User: The target is a bacterial ACT domain-containing protein: MYYKINRVDYFYTTVKDQPGEAYKLLSALADLGVNLLAFNAIPLGAAGAQMSLFPEDPSLLTSIAKQAGIPLEGPNPALLIQGDDKIGVLAEIHEKLYAADINVYSANCVTTGKGTFGYLVYLRPDEYDKALSALGI

The starting binder is this nanobody: EVQLVESGGGLVQPGGSLRLSCTASGMIYDILAMGWYRQAPGNQRELAATIFKRGIEMYADSVKGRFTISRDKNTVYLQMNSLKPEDTAVYYCHLMTRDSSGKLLDYWGQGTQVTVSS

Structure prediction before any mutation:
Amino acid sequence: MYYKINRVDYFYTTVKDQPGEAYKLLSALADLGVNLLAFNAIPLGAAGAQMSLFPEDPSLLTSIAKQAGIPLEGPNPALLIQGDDKIGVLAEIHEKLYAADINVYSANCVTTGKGTFGYLVYLRPDEYDKALSALGI
Amino acid sequence: EVQLVESGGGLVQPGGSLRLSCTASGMIYDILAMGWYRQAPGNQRELAATIFKRGIEMYADSVKGRFTISRDKNTVYLQMNSLKPEDTAVYYCHLMTRDSSGKLLDYWGQGTQVTVSS
Repeated sequence: MYYKINRVDYFYTTVKDQPGEAYKLLSALADLGVNLLAFNAIPLGAAGAQMSLFPEDPSLLTSIAKQAGIPLEGPNPALLIQGDDKIGVLAEIHEKLYAADINVYSANCVTTGKGTFGYLVYLRPDEYDKALSALGI
Repeated sequence: EVQLVESGGGLVQPGGSLRLSCTASGMIYDILAMGWYRQAPGNQRELAATIFKRGIEMYADSVKGRFTISRDKNTVYLQMNSLKPEDTAVYYCHLMTRDSSGKLLDYWGQGTQVTVSS
């Protein structure tokens, strides 16, 4: 079973829960040359939607956001796990985290459709180093 | 050498309107964004409005519906309507660009005073 594990940082901002708000943010970031490894949006009801940005280059994102007046909260740690999409790979990863008494706050996994996967695992900041050790990093 | 020249500030009564303009000159490789920031005395400089390369507009919540940003080539405009005393500030033009190596650069104007007072 071959997969690699990288620490990634994410930043979030809240936008109004209205059509086009995510498009506006993502378009501005693309115009400024920000490449994202992942993106998600979580509805917060009346408070709007929380958009999480996982930049390839966190320093570039934060510098551009400050210059463009885009409010960002972060950095926040997460794990990006990528590898061969074999049966049981997610269970194996979580078995190691469970054995280390690590609570996964949230997670998303997607396939490429070509035999590989990307798995984004959210952890509490004080458990990040413990999780890396449990996964053999 | 890149220079930003602002105009259009002044004194106006509450409810009035002003139109700011700013022209960027010099060697500009690629305009990524142009916008307006403002700074009231004793406060931090804050975004009022930005327009990006593809025409996407972003506004501070405090000015949405009252201010309109637009750009024609190297000139950015800010139409300010229904002005309030809390809009009183120095307004700075901002340009975000890249050099030929892809490094992000930003430039600021000298500022133009807007005063909203009865």

How does it sit on the target?

Expert: Every structure and outcome here is a computed prediction, not a measurement. Numbering runs sequentially along each chain, without an antibody scheme.

The binder mainly covers two helices. In CDR2, Phe52 rests against target Ala28, Leu32 and Ala68, Arg54 forms a salt bridge with target Asp31, and Ile56 meets target Lys24 and Ser27. CDR1's Leu32 touches the target's own Leu32. In CDR3, Arg98 hydrogen-bonds to the backbone of that target leucine, while His94, Met96 and Asp106 gather around target Gln67.

User: What happens on changing binder phenylalanine 52 to leucine and arginine 98 to asparagine?

Expert: Predicted binding is reduced, so the starting design remains the incumbent, the best so far. The variant gives up the ring between the helices and the arginine at target Leu32. It has no reliable placement, and neither mutation can be blamed alone.

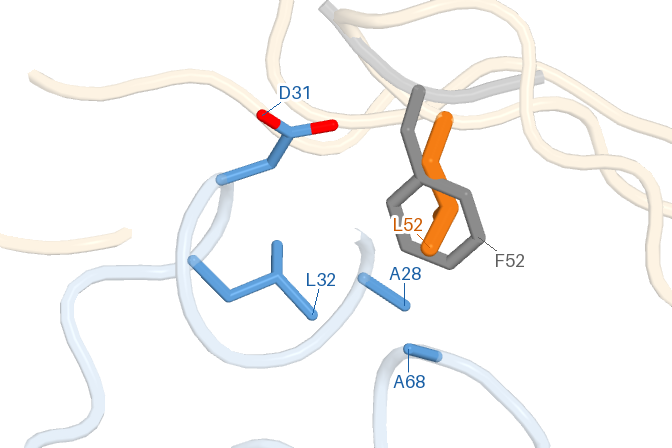
Phenylalanine 52 to leucine near target Ala28, Leu32 and Ala68, with the old side chain gray, the new one orange and target residues blue. In every panel, a dashed line is a polar contact in that particular model; the description keeps to bonds found in a majority of the models.

User: And phenylalanine 52 to leucine with methionine 58 to arginine?

Expert: That is a predicted loss. Binder Met58 only grazes target Lys24, Leu25 and Ala28, and the new contacts are uncertain. Removing the ring may hurt, as may adding positive charge near the target lysine.

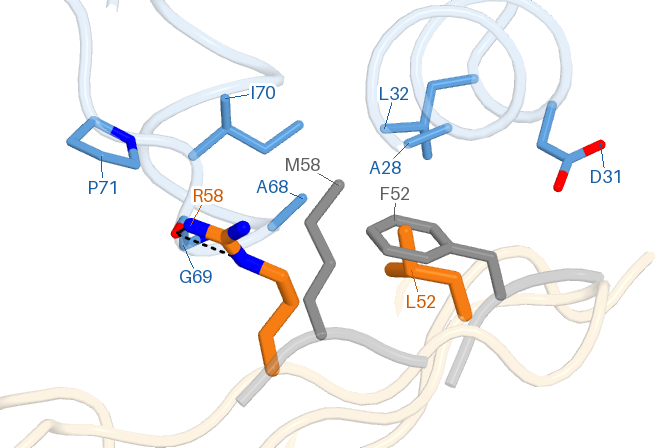
Phenylalanine 52 to leucine and methionine 58 to arginine, with target Ala28, Ala68, Ile70 and Pro71.

User: What about binder leucine 32 to asparagine with methionine 58 to leucine?

Expert: Predicted binding is essentially unchanged, and the incumbent stays. Binder Asn32 trades packing against target Leu32 for a hydrogen bond to the backbone of target Asp31, which binder Phe52 now also touches. Leu58 only brushes target Ala68, Gly69 and Ile70. These exchanges may roughly cancel.

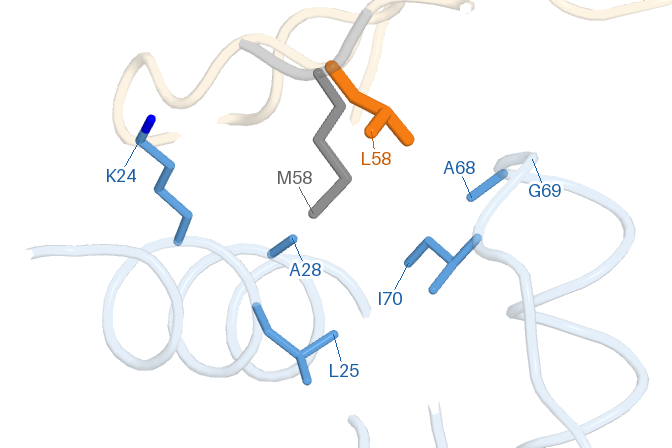
Methionine 58 to leucine among target Lys24, Leu25, Ala68 and Ile70.

User: How does phenylalanine 52 to tryptophan fare?

Expert: It brings a predicted loss. No dependable pose emerges, but the larger ring plausibly crowds the space between target Ala28, Leu32 and Ala68.

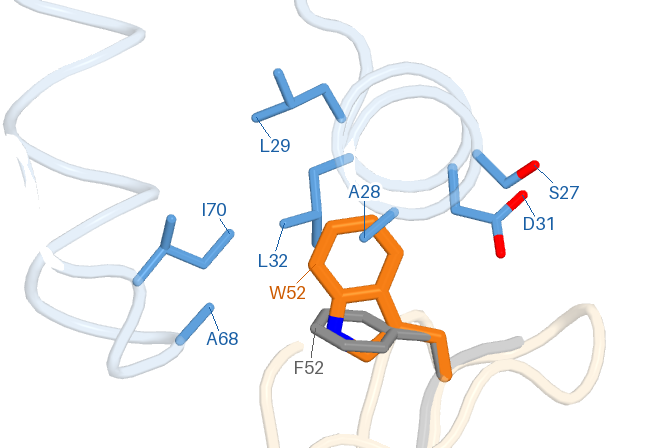
Phenylalanine 52 to tryptophan, laid onto the earlier pose beside target Ala28, Leu32 and Ala68.

User: And binder leucine 32 to phenylalanine?

Expert: Predicted binding is reduced. A rigid ring may fit against target Leu32 less comfortably than leucine does, though the variant's placement is too uncertain to show this.

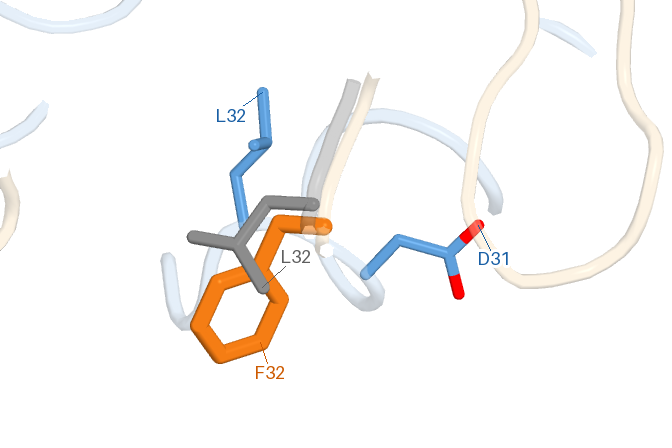
Binder leucine 32 to phenylalanine beside target Asp31 and Leu32.

User: What comes of arginine 54 to leucine with arginine 98 to serine?

Expert: The pair gives a predicted loss. It removes the salt bridge to target Asp31 and replaces the residue bonded to the backbone of target Leu32. Either could matter, and the new arrangement is unresolved.

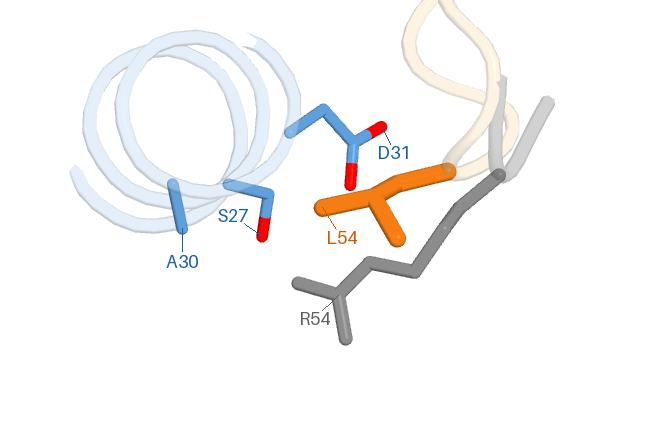
Arginine 54 to leucine, laid onto the earlier pose near target Ser27, Ala30 and Asp31.

User: What about arginine 98 to lysine?

Expert: A large predicted gain makes this the incumbent. Binder Lys98 hydrogen-bonds to the target backbone at Asp31 instead of Leu32. Elsewhere, binder Leu47 reaches target Pro71, Ile56 reaches target Val15, and Glu57 forms a salt bridge with target Lys16. Binder Leu32 and Phe52 leave target Leu32, and Arg54 stops packing against target Asp31. The shorter, still positive side chain seems to let the whole binder settle differently.

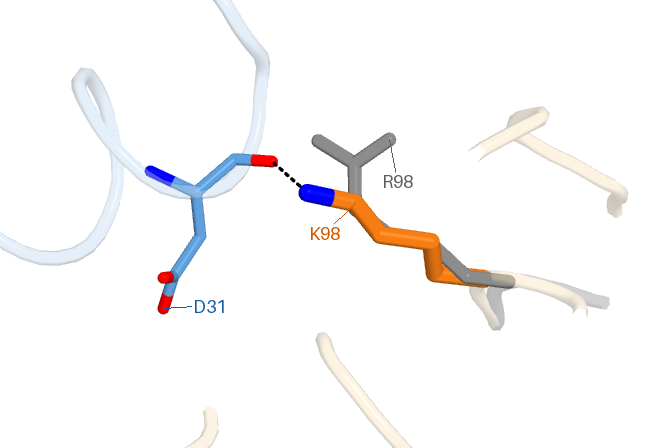
Arginine 98 to lysine at target Asp31, with the old binder laid onto the new pose.

User: With Lys98 kept, what of phenylalanine 52 to tryptophan and arginine 54 to valine?

Expert: Predicted binding is sharply reduced. In the incumbent, Phe52 nestles against target Ala28, Ala68 and Ile70, and Arg54 lies against target Ser27. The variant cannot be placed reliably. Crowding would agree with the earlier tryptophan result, but valine may contribute.

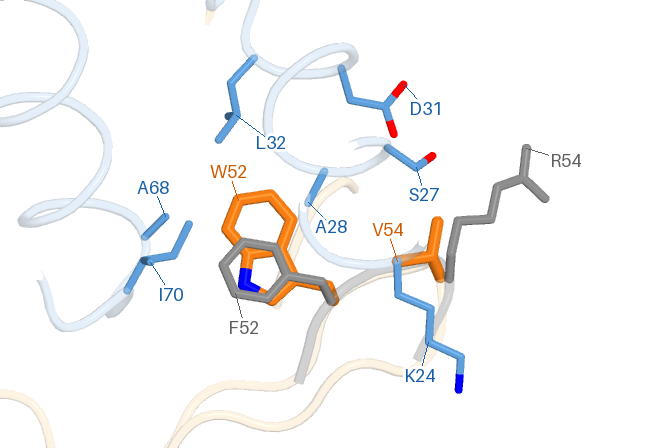
Phenylalanine 52 to tryptophan and arginine 54 to valine, with target Ser27, Ala28, Ala68 and Ile70.

User: And isoleucine 56 to leucine with lysine 103 to glutamate?

Expert: Predicted binding is improved, and both mutations carry forward. Binder Leu56 keeps target Lys24 and swaps target Val15 for Leu25, perhaps because its branching suits the helix. Binder Arg54 regains its salt bridge to target Asp31, Leu104 meets target Ile64, Asp106 packs against target Gln67, and Asp61 no longer sits near the like-charged target Glu73. Position 103 has no lasting contact either way, though its charge reversal could still matter.

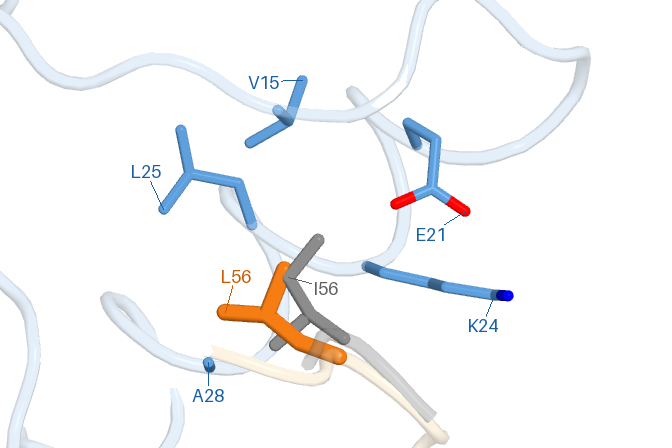
Isoleucine 56 to leucine near target Val15, Lys24 and Leu25.

User: What does phenylalanine 52 to leucine do by itself?

Expert: It causes a large predicted loss. Leucine still touches target Ala28 and Ile70 but misses Ala68. Binder Thr50 picks up target Gly69, while Leu47 loses target Pro71 and Arg54 loses target Tyr23. Phenylalanine apparently has the reach to span both helices.

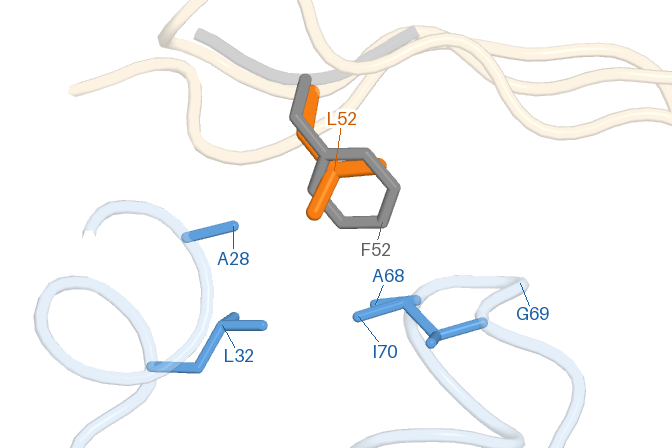
Phenylalanine 52 to leucine among target Ala28, Ala68 and Ile70.

User: How about glycine 55 to glutamine with leucine 56 to tryptophan?

Expert: Predicted binding is greatly reduced. Binder Trp56 adds target Ala28 and Ile70 to leucine's contacts, while Gln55 finds no steady partner where glycine skimmed target Lys24. Binder Leu47 and Arg54 again lose target Pro71 and Tyr23, so extra local packing may come at the expense of the wider fit.

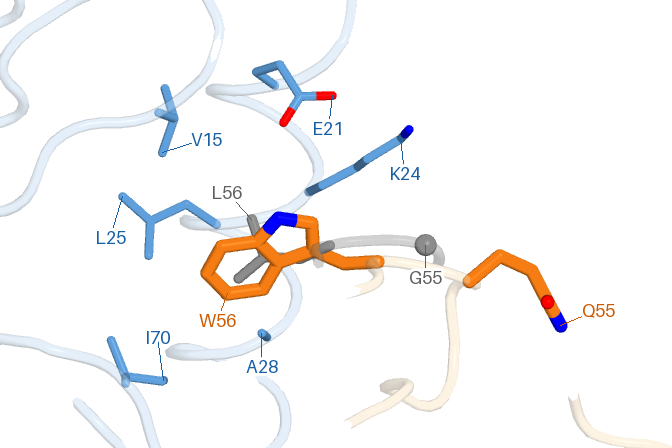
Leucine 56 to tryptophan and glycine 55 to glutamine, with target Lys24, Leu25, Ala28 and Ile70.

User: And binder leucine 32 to asparagine with tyrosine 59 to valine?

Expert: The result is a predicted loss. Binder position 32 shifts from target Asp31 to target Leu32, and position 59 loses its faint touch on target Pro71. Binder Leu47 also leaves that proline, and Tyr37 loses its hydrogen bond to the backbone of target Gln67. Asn32 is tolerated in an earlier variant, which hints at valine, but the backgrounds differ.

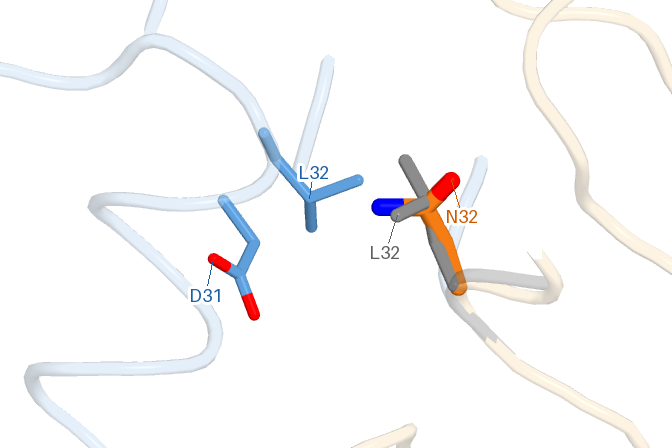
Binder leucine 32 to asparagine beside target Asp31 and Leu32.

User: What about glycine 55 to leucine?

Expert: Predicted binding is about the same, so glycine stays. Both residues only skim target Lys24, suggesting that the added side chain finds little to grip.

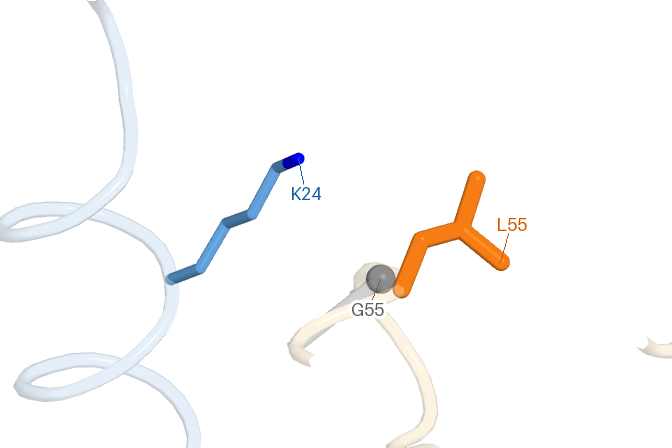
Glycine 55 to leucine near target Lys24.

User: And aspartate 30 to glutamate with arginine 54 to leucine?

Expert: This variant shows a predicted gain and becomes the incumbent. Binder Leu54 keeps the packing against target Tyr23, a suitable partner for a nonpolar side chain, while Lys53 takes over the salt bridge to target Asp31. Binder Thr50 gains a hydrogen bond to the backbone of target Ala68. These may outweigh two repulsions: binder Glu30 nears target Asp31, whereas Asp30 had no steady contact, and binder Asp61 again nears target Glu73. Given the earlier loss with Ser98, the effect of Leu54 may depend on context.

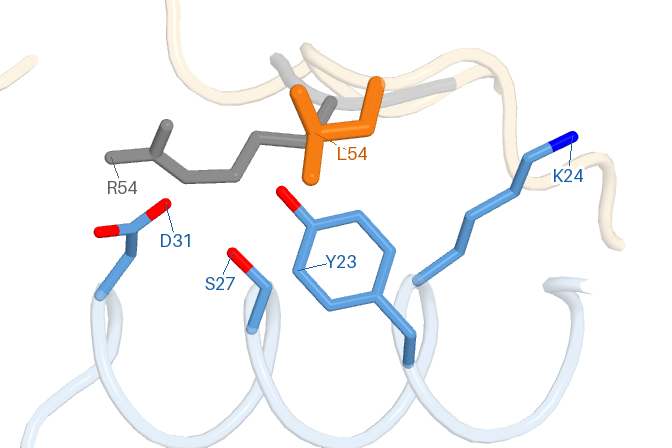
Arginine 54 to leucine near target Tyr23, Ser27 and Asp31.

User: What follows from leucine 56 to phenylalanine with methionine 96 to arginine?

Expert: A large predicted loss follows, with no trustworthy pose. The ring may be too bulky beside target Lys24 and Leu25, or arginine may bury a charge where methionine lay against target Gln67 and Ala68.

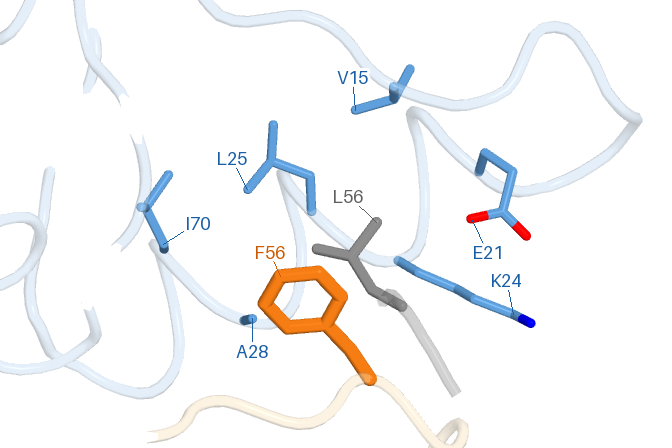
Leucine 56 to phenylalanine near target Lys24, Leu25 and Ala28.

User: And phenylalanine 52 to aspartate with glycine 55 to aspartate?

Expert: Predicted binding is strongly reduced. The new contacts cannot be established, but a small charged group probably suits target Ala28, Ala68 and Ile70 poorly. The effect of replacing the glycine near target Lys24 cannot be separated out.

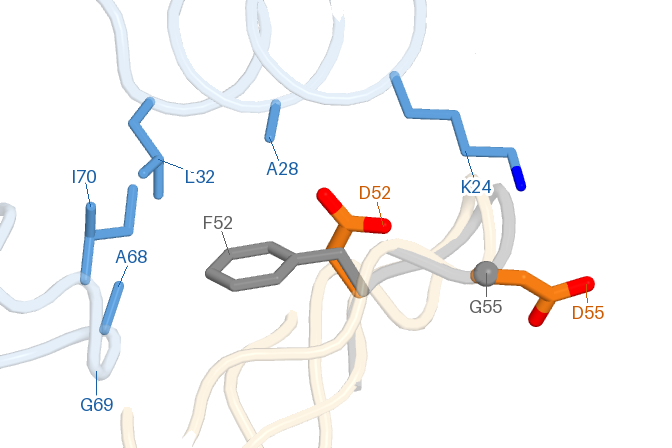
Phenylalanine 52 and glycine 55, each to aspartate, laid onto the earlier pose near target Lys24, Ala28, Ala68 and Ile70.

User: Which design is best overall?

Expert: The incumbent, carrying Glu30, Leu54, Leu56, Lys98 and Glu103, has a confidently modelled interface and a large predicted gain over the start. Its sequence is: EVQLVESGGGLVQPGGSLRLSCTASGMIYEILAMGWYRQAPGNQRELAATIFKLGLEMYADSVKGRFTISRDKNTVYLQMNSLKPEDTAVYYCHLMTKDSSGELLDYWGQGTQVTVSS

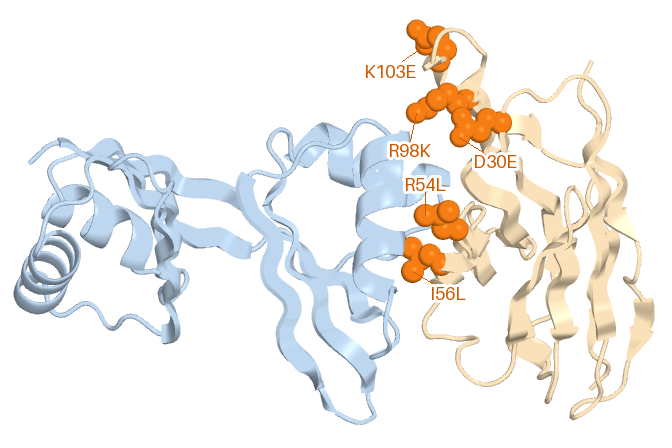
The final complex, with the target pale blue, the binder pale orange and side chains that differ from the start as orange spheres.

User: What does this target want from a binder?

Expert: The predictions most clearly favor phenylalanine at binder position 52, spanning target Ala28, Ala68 and Ile70, and lysine at 98, bonded to the backbone of target Asp31. Paired mutations lend weaker support to leucine at 56 against target Lys24 and Leu25, leucine at 54 against target Tyr23, and methionine at 96 against target Gln67 and Ala68.

Around that core, the favored design has salt bridges from binder Lys53 and Glu57 to target Asp31 and Lys16, hydrogen bonds from binder Tyr37, Thr50 and Asp106 around target Gln67, and binder Leu47 against target Pro71, though none of these binder positions is mutated.

The predictions argue against shrinking or enlarging binder Phe52 and against phenylalanine at binder position 32. Less certainly, they disfavor aromatic rings at 56 and charges at 52 or 96.